# Reading the CutA1 surface through a small helical binder

The target is CutA1, a divalent ion tolerance protein from Bacillota.

Target sequence: MAELVWVYVTCADEDEARRLARELVEERLAACANVIPGLFSTYWWEGKREEAREAALILKSTAARVEKLMAEIRARHSYSTPAILVLPVLAANPEFARWVKETVGDEA

Starting binder, the first baseline: VSAEDRREERRRRRYRRLKRRLQSLIRVLESADDPSRSQKRRMRDKLARIASDIRRNGFDSDEEFVRLIRRAIRLLQQL

Co-folded model of the target and the binder:
């Protein structure tokens, strides 16, 4: 099975998420992207709990493109150490899976 | 295309990539709305990393990079 991936990225704000989404889809590193603004984040920083407003970026791509996709996200992201998580897609409707593969150009 | 042309082409690509990275950071700094201390630190560390890469590639005296780095520093100071 061609390996679809779901990539989750937390961004500093909606504007960053939108810019990454546009650039990565335009360059065909992802077939499509979703931006969800208004992310409430909480985490530990230097022994204290912090809170922040962020945005979520979700990218659909393939296992074949994911290394390049992650590298480009790291390079363009405003954080020195961003959260970039790759989740394998267990199953997808065949039409969508085929469209993703064709769109990112990895499939012969 | 000669070997010199290929080297110059690669140098131009590195320049454009570094500039894009720095411009992307600046756009986030311009739009930031009360970032947390850790968000500010991660952005500051990102600027330091980009500046180091600019220097490593021999672009540290480039007028455009000097201007953009100064702008990024000013924006960080305002946060």
């Amino acid at each position: 099975m061609a390996e679809l991936v779901w990539v989750y990225v937390t961004c500093a704000d909606e504007d960053e998420a939108r810019r990454l989404a546009r650039e990565l889809v335009e360059e065909r590193l992802a077939a499509c992207a979703n931006v969800i603004p208004g992310l409430f984040s909480t985490y530990w920083w230097e022994g204290k709990r912090e809170e922040a407003r962020e945005a979520a970026l979700i990218l659909k791509s393939t296992a074949a493109r994911v290394e390049k996709l992650m590298a480009e996200i790291r390079a363009r992201h405003s954080y020195s150490t961003p959260a970039i998580l790759v989740l394998p897609v267990l199953a997808a409707n065949p039409e969508f899976a085929r469209w993703v593969k064709e769109t990112v150009g990895d499939e012969a | 295309v000669s070997a010199e042309d290929r080297r110059e082409e690669r140098r131009r690509r590195r320049y454009r990539r570094l500039k894009r990275r720095l411009q992307s950071l600046i756009r986030v700094l311009e739009s930031a709305d009360d970032p947390s201390r850790s968000q500010k630190r991660r952005m500051r560390d990102k600027l330091a990393r980009i500046a180091s890469d600019i220097r490593r590639n021999g672009f540290d005296s480039d007028e455009e990079f000097v201007r953009l780095i100064r702008r990024a520093i000013r924006l960080l100071q305002q946060l």

Nothing here was measured in a lab: the structures are computed, and each effect is called from how a structure prediction model scores the interface.

## The binder's two helices and the target's S78–S80 loop

The first mutant carries four replacements, R20M and R27W on helix 1 and Q39R and K46A on helix 2. In the baseline, R20 forms a salt bridge with target E27 but sits near the like charge of R76, and R27 lies against target R19. Q39 hydrogen-bonds to and packs against Y79. K46 reaches the backbone of R74, A75 and H77 with its side chain and covers S78, Y79 and S80. The predicted affinity of the R20M/R27W/Q39R/K46A variant, set against the baseline, comes out far behind, so the baseline stays. The model no longer places the binder with confidence, so no new contacts can be read. One likely contributor is A46, which is too short and nonpolar to replace lysine's hydrogen bonds, but four changes came together.

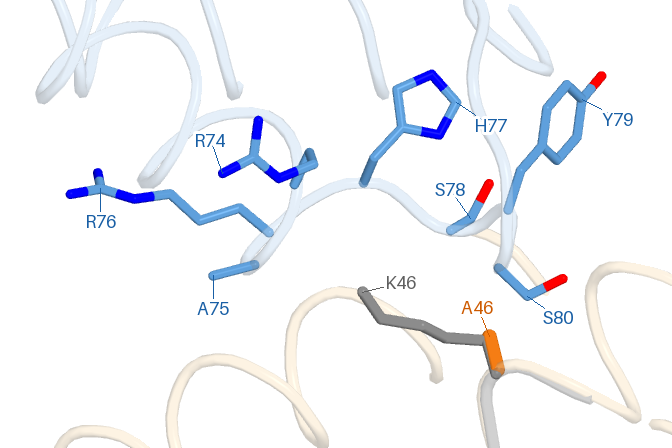
K46A, laid onto the earlier design's pose, with target residues R74 to S80; the old side chain is gray, the new one orange and the target's residues blue. Each close-up shows one of several predicted models, with close polar atoms joined by dashes; the text counts only contacts that most of the models share.

The next mutant makes two replacements on helix 1, L25V and V28I. L25 packs against target S78, and V28 sits against E16 and S78. L25V/V28I is predicted to be strongly unfavorable for binding, and the baseline is kept. Again the binder has no reliable placement. Both changes keep the side chains greasy, so the likelier issue is shape: valine is smaller than leucine, and isoleucine is larger than valine. Which one matters more is unresolved.

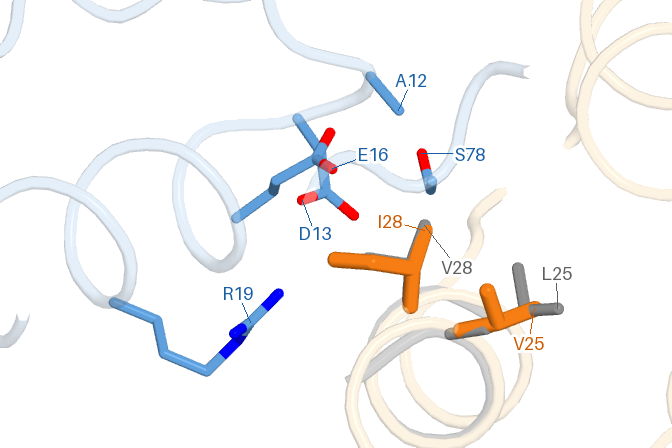
L25V and V28I on helix 1, with target residues A12, D13, E16, R19 and S78.

## Target R19 and the strand residues Y43, W45 and E50

S24N on helix 1 is paired with R41K on helix 2. S24 makes only marginal contact with target R19 and R76, while R41 lies against W45. The binder with S24N/R41K is predicted to outbind the baseline, and it becomes the new baseline. N24 now hydrogen-bonds to R19 and packs against it, while K41 keeps the W45 contact. Elsewhere, S36 gains packing on E50, and the backbone of R42 gains a hydrogen bond to S80. Asparagine's larger polar side chain plausibly helps at R19, though R41K came along with it.

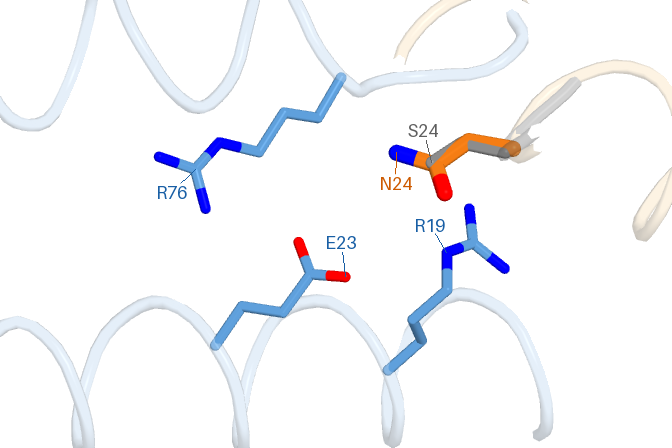
S24N on helix 1, with target residues R19, E23 and R76.

Next come S36P, in the loop between the helices, and R42A on helix 2. S36 hydrogen-bonds to target Y43 and E50 and packs on E50. R42 packs against Y79, and its backbone hydrogen-bonds to S80. The way I see it, S36P/R42A is a large predicted loss for binding, and the baseline does not change. The pose is not trustworthy enough to show what replaces those contacts. Proline has no hydroxyl with which to replace serine's hydrogen bonds, and alanine offers far less surface to Y79; either could contribute.

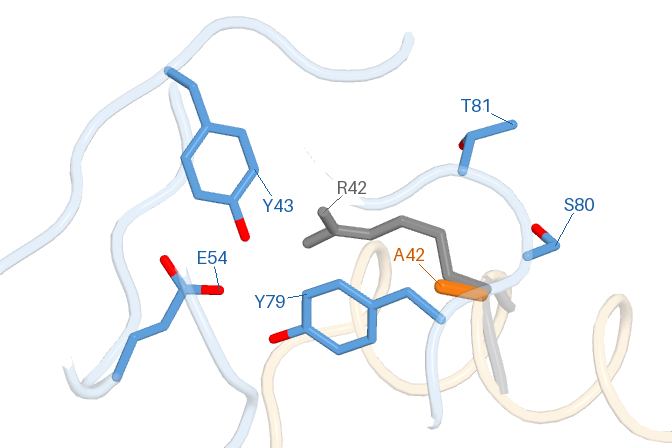
R42A, laid onto the earlier design's pose, with target residues Y43, E54, Y79, S80 and T81.

## Target A75 and S80

This mutant combines R21N on helix 1 with R49Q near the end of helix 2. R21 packs on target A75; R49 packs on S80 and hydrogen-bonds to its backbone. With R21N/R49Q installed, the binder will, by prediction, prove a superior binder, and it takes over as the baseline. N21 now hydrogen-bonds to the backbone of A75, while Q49 keeps the packing on S80 but not the hydrogen bond. R27 regains packing on R19, whereas N24 loses its packing there and S36 loses its packing on E50. The new bond at A75 may outweigh the one given up at S80, but the two replacements are not separated.

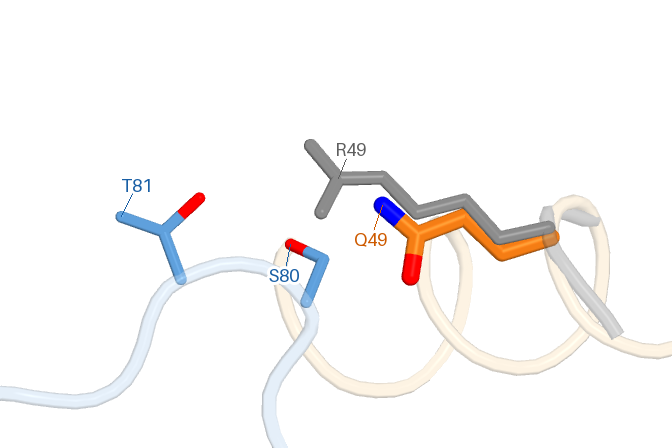
R49Q on helix 2, with target residues S80 and T81.

D34V in the loop now joins Q49N on helix 2. D34 only grazes target R53, and Q49 packs on S80. The predicted affinity of the D34V/Q49N variant, set against the baseline, comes out behind, so the baseline stands. V34 has no lasting contact with the target, and N49 merely brushes S80. Asparagine is shorter than glutamine, which may explain the weaker contact; valine also removes a negative charge near R53.

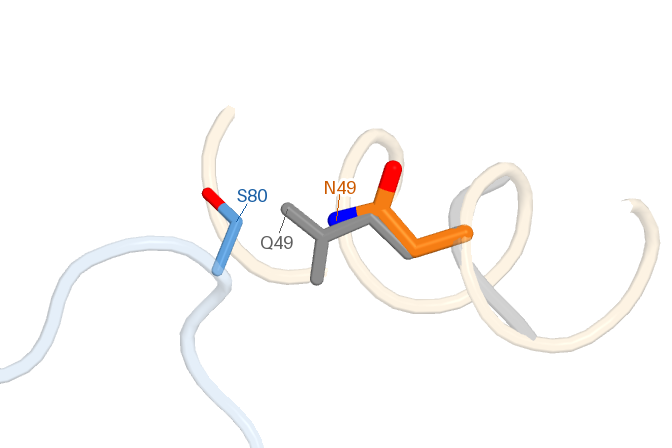
Q49N on helix 2, with target residue S80.

The following mutant has four replacements: R20L and V28I on helix 1, R37K and R42T on helix 2. R20 pairs with target E27 near the like-charged R76, and V28 packs on E16 and S78. R37 packs on W45 and forms a salt bridge with E50, with K48's like charge close by. R42 covers Y79 while its backbone bonds to S80. R20L/V28I/R37K/R42T is predicted to be severely unfavorable for binding, and the baseline remains in place. No dependable interface emerges from the model. Leucine cannot keep R20's charge pairing, and threonine is much smaller than arginine against Y79, but the four effects cannot be untangled.

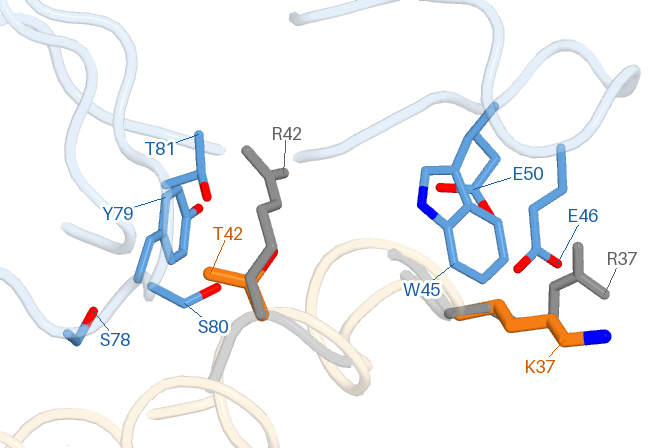
R37K and R42T, laid onto the earlier design's pose, with target residues W45, E46, E50 and S78 to T81.

## Target D13 and D15, and the strand beside W45

Two helix 1 positions change here, A3N and S31R. A3 has no steady contact with the target; S31 hydrogen-bonds to D13. The binder with A3N/S31R is predicted to roughly match the baseline, which is retained. N3 still touches nothing steadily. R31 leaves D13, packs on D15 and forms a salt bridge with it, and N24 recovers its packing on R19. Swapping a hydrogen bond for a salt bridge on neighboring acids may simply be an even trade.

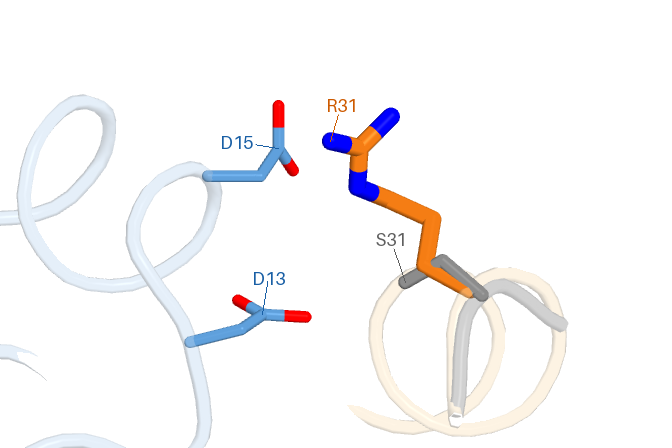
S31R on helix 1, with target residues D13 and D15.

S38Y and Q49N, both on helix 2, form the next mutant. S38 hydrogen-bonds to target Y43 and E50, packs on W45 and adds a backbone hydrogen bond to E50. Q49 rests on S80. The way I see it, S38Y/Q49N is a predicted loss for binding, and the baseline holds. Y38 packs on Y43 and W45 but makes none of serine's hydrogen bonds, and N49 again just skims S80. S36 also loses its hydrogen bond to E50, although R42's side chain gains one to the backbone of T81. The added aromatic contact probably does not repay the lost polar ones.

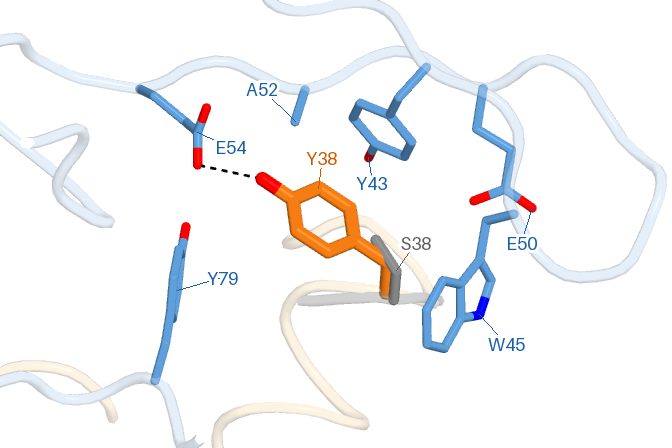
S38Y on helix 2, with target residues Y43, W45, E50, A52, E54 and Y79.

## The binder's K41, K46 and Q49

K46S and Q49S shorten two helix 2 side chains together. K46 hydrogen-bonds to the backbone of target R74, A75 and H77 and packs on S78, Y79 and S80; Q49 packs on S80. With K46S/Q49S installed, the binder will, by prediction, prove a far inferior binder, and the baseline is unchanged. S46 keeps a single hydrogen bond, to the backbone of S78, and S49 has no steady contact. N24 regains its packing on R19, evidently too little to compensate. Serine is probably just too short at these positions.

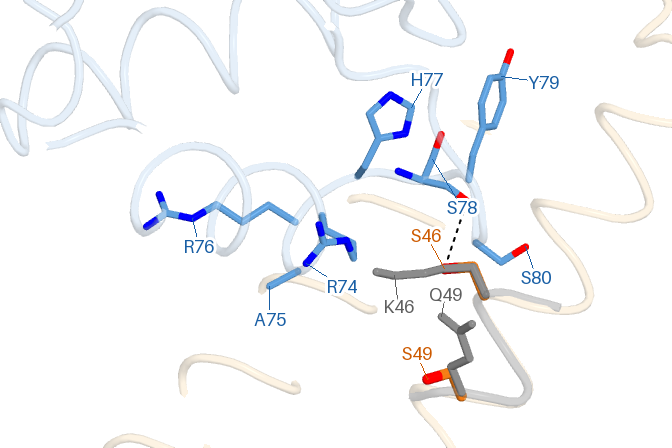
K46S and Q49S on helix 2, with target residues R74 to S80.

Four replacements follow: D33E in the loop, and K41H, D45E and Q49R on helix 2. D33 forms a salt bridge with target R53 and a backbone hydrogen bond to it. K41 packs on W45, D45 scarcely reaches S80, and Q49 packs on S80. The predicted affinity of the D33E/K41H/D45E/Q49R variant, set against the baseline, comes out about even, so the baseline stays put. E33 keeps only the backbone bond, H41 still packs on W45, and E45 and R49 both touch S80 lightly. N24 packs on R19 again, S36 on E50, and R37 adds a backbone hydrogen bond to E50. These gains may offset the losses.

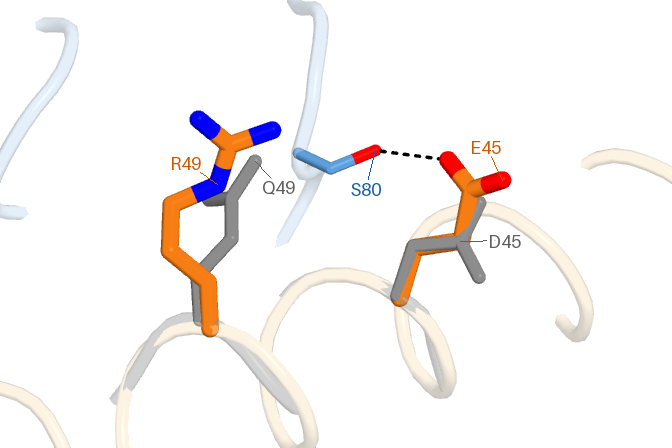
D45E and Q49R on helix 2, with target residue S80.

K41L and K46D also fall on helix 2. K41 packs on target W45, and K46 makes its hydrogen bonds to the backbone of R74, A75 and H77 while covering S78, Y79 and S80. K41L/K46D is predicted to be heavily unfavorable for binding, and the baseline persists. The model finds no placement it trusts. Aspartate is shorter than lysine and reverses its charge, so it is a poor stand-in at position 46; the part played by L41 is unclear.

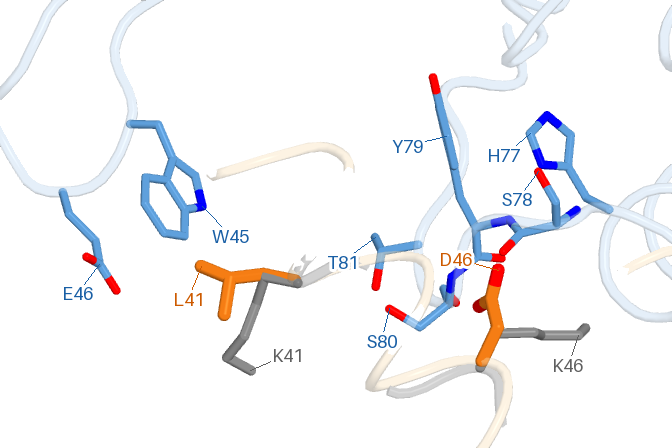
K41L and K46D, laid onto the earlier design's pose, with target residues W45, E46 and H77 to T81.

## Target R19, Y79 and the positions around them

N24W on helix 1 is tested with M43L on helix 2. N24 sits loosely near target R19, E23 and R76; M43 packs on S78 and Y79. The binder with N24W/M43L is predicted to underperform the baseline by a wide margin, and the baseline is kept. W24 does gain contacts, packing on R19 and E23 and hydrogen-bonding to E23. L43, however, keeps S78 but loses Y79, and a backbone hydrogen bond from R42 to S80 disappears. The large tryptophan may disturb the fit nearby, though the contacts alone do not account for so large a drop.

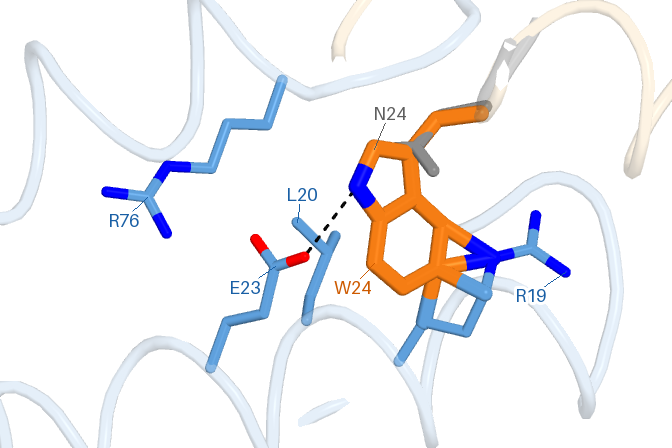
N24W on helix 1, with target residues R19, L20, E23 and R76.

D45E and K46R are neighboring helix 2 replacements. D45 barely reaches target S80, while K46 makes its three backbone hydrogen bonds and packs on S78, Y79 and S80. The way I see it, D45E/K46R is a predicted loss for binding, so the baseline is not replaced. E45 now hydrogen-bonds to S80 and packs on it. R46 keeps the packing and the bonds to A75 and H77 but drops the one to R74. N24 packs on R19 and K41 pairs with target E46, while R27 leaves R19. With this many contacts kept or gained, the contact list does not explain the decline; positive charge alone seems not to be enough at position 46.

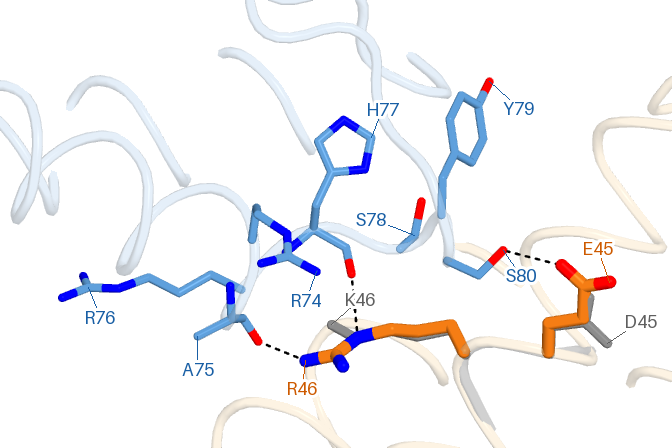
D45E and K46R on helix 2, with target residues R74 to S80.

The next mutant combines N24Q on helix 1, D33R in the loop, and M43S and K46Q on helix 2. N24 hovers near target R19, E23 and R76. D33 holds R53 through a salt bridge and a backbone hydrogen bond, M43 packs on S78 and Y79, and K46 makes the contacts already described. With N24Q/D33R/M43S/K46Q installed, the binder will, by prediction, prove a much inferior binder, and the baseline survives. Its placement is too uncertain to interpret. D33R puts a positive charge where a negative one faced R53, a plausible source of repulsion, but three other changes share the result.

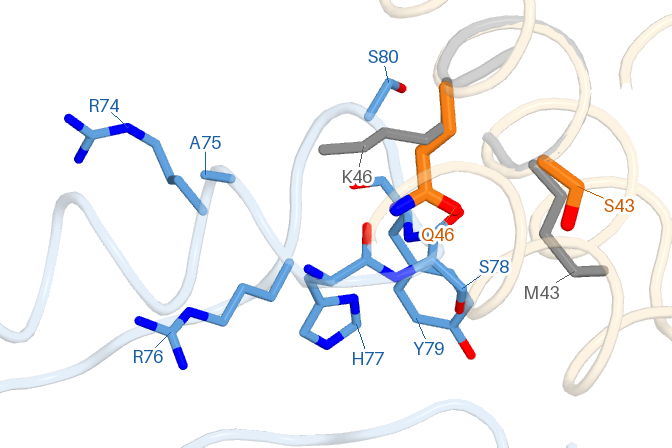
M43S and K46Q, laid onto the earlier design's pose, with target residues R74 to S80.

K41T and D45S shorten two more helix 2 side chains. K41 packs on target W45, and D45 has only slight contact with S80. The predicted affinity of the K41T/D45S variant, set against the baseline, comes out far behind, and the baseline stays. The binding pose is lost to confident prediction. Threonine offers less surface than lysine to W45, which may contribute, but such modest starting contacts do not explain the size of the fall.

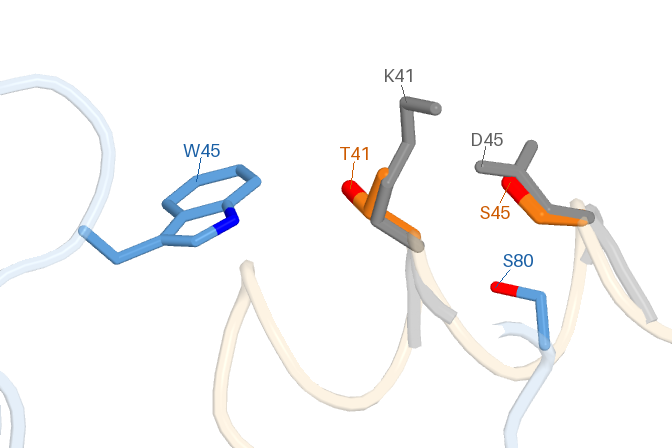
K41T and D45S, laid onto the earlier design's pose, with target residues W45 and S80.

## The acidic D13–D15 stretch and target R19

This mutant has L29V and S31R on helix 1, A32Q just after it, and V66I on helix 3. Only S31 has a steady target contact, its hydrogen bond to D13. L29V/S31R/A32Q/V66I is predicted to be favorable for binding, and this mutant becomes the baseline. R31 packs on D15 and forms a salt bridge with it, while Q32 hydrogen-bonds to D13. N24 packs on R19, R37 forms a salt bridge with target E46, and R27 loses its contact with R19. V29 and I66 still touch nothing steadily. Holding both acids at once is a likely advantage, since S31R without A32Q came out about even, but L29V and V66I also differ.

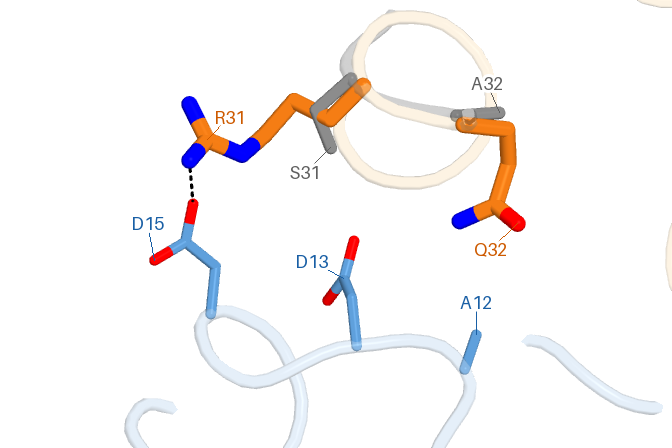
S31R and A32Q, with target residues A12, D13 and D15.

R27E on helix 1 is paired with F59L in a loop. In the current baseline, neither R27 nor F59 has a steady target contact. The binder with R27E/F59L is predicted to match the baseline closely, so the baseline is not displaced. E27 and L59 make no steady contact either, though R31 adds a salt bridge with D13 and R37 packs on W45. With no direct contact to lose at either position, little change is unsurprising.

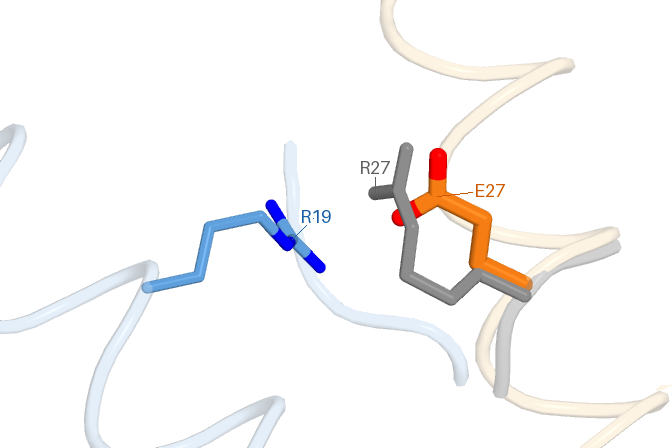
R27E on helix 1, with target residue R19.

The best design overall is therefore the L29V/S31R/A32Q/V66I mutant, which also carries S24N, R41K, R21N and R49Q. It is predicted to be far better than the starting binder, with a confidently modelled interface.

Best design: VSAEDRREERRRRRYRRLKRNLQNLIRVVERQDDPSRSQKKRMRDKLAQIASDIRRNGFDSDEEFIRLIRRAIRLLQQL

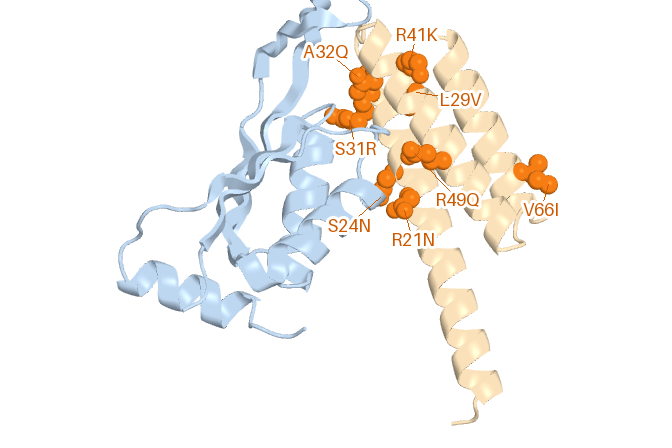
The whole final complex, with the target pale blue, the binder pale orange, and the side chains that differ from the start shown as orange spheres.

## What this target wants from a binder

The predictions favor a long, flexible, positively charged side chain at binder position 46, where lysine reaches the backbone of target R74, A75 and H77 and covers S78 to S80. Alanine, serine, aspartate, glutamine and arginine all sit in mutants that fall behind, though never alone. Nearby, M43 and R42 cover Y79, and every mutant that changes either one falls far behind, again with other edits present.

Facing Y43, W45 and E50, small polar serines at 36 and 38 look best; proline and tyrosine there appear only in losing mutants. Position 41 packs on W45 as arginine, lysine or histidine, while leucine and threonine belong to mutants that fare much worse. At position 49, glutamine packs on S80. Asparagine and serine accompany losses, whereas arginine appears in an even result.

On helix 1, L25 and V28 call for greasy side chains of the existing shape. Asparagine suits position 21, beside A75, and position 24, beside R19; tryptophan and glutamine at 24 occur only in poor mutants. The acids D13 and D15 favor arginine at 31 together with glutamine at 32, although that gain came with two other changes. R17, never altered, forms a salt bridge with E72 in the best design.

What the predictions advise against is shortening the side chains that cover S78 to S80, trading the serines' hydrogen bonds for bulk, and judging a replacement by its new contacts alone. Because edits were always made in groups, these are leanings rather than settled rules for single positions.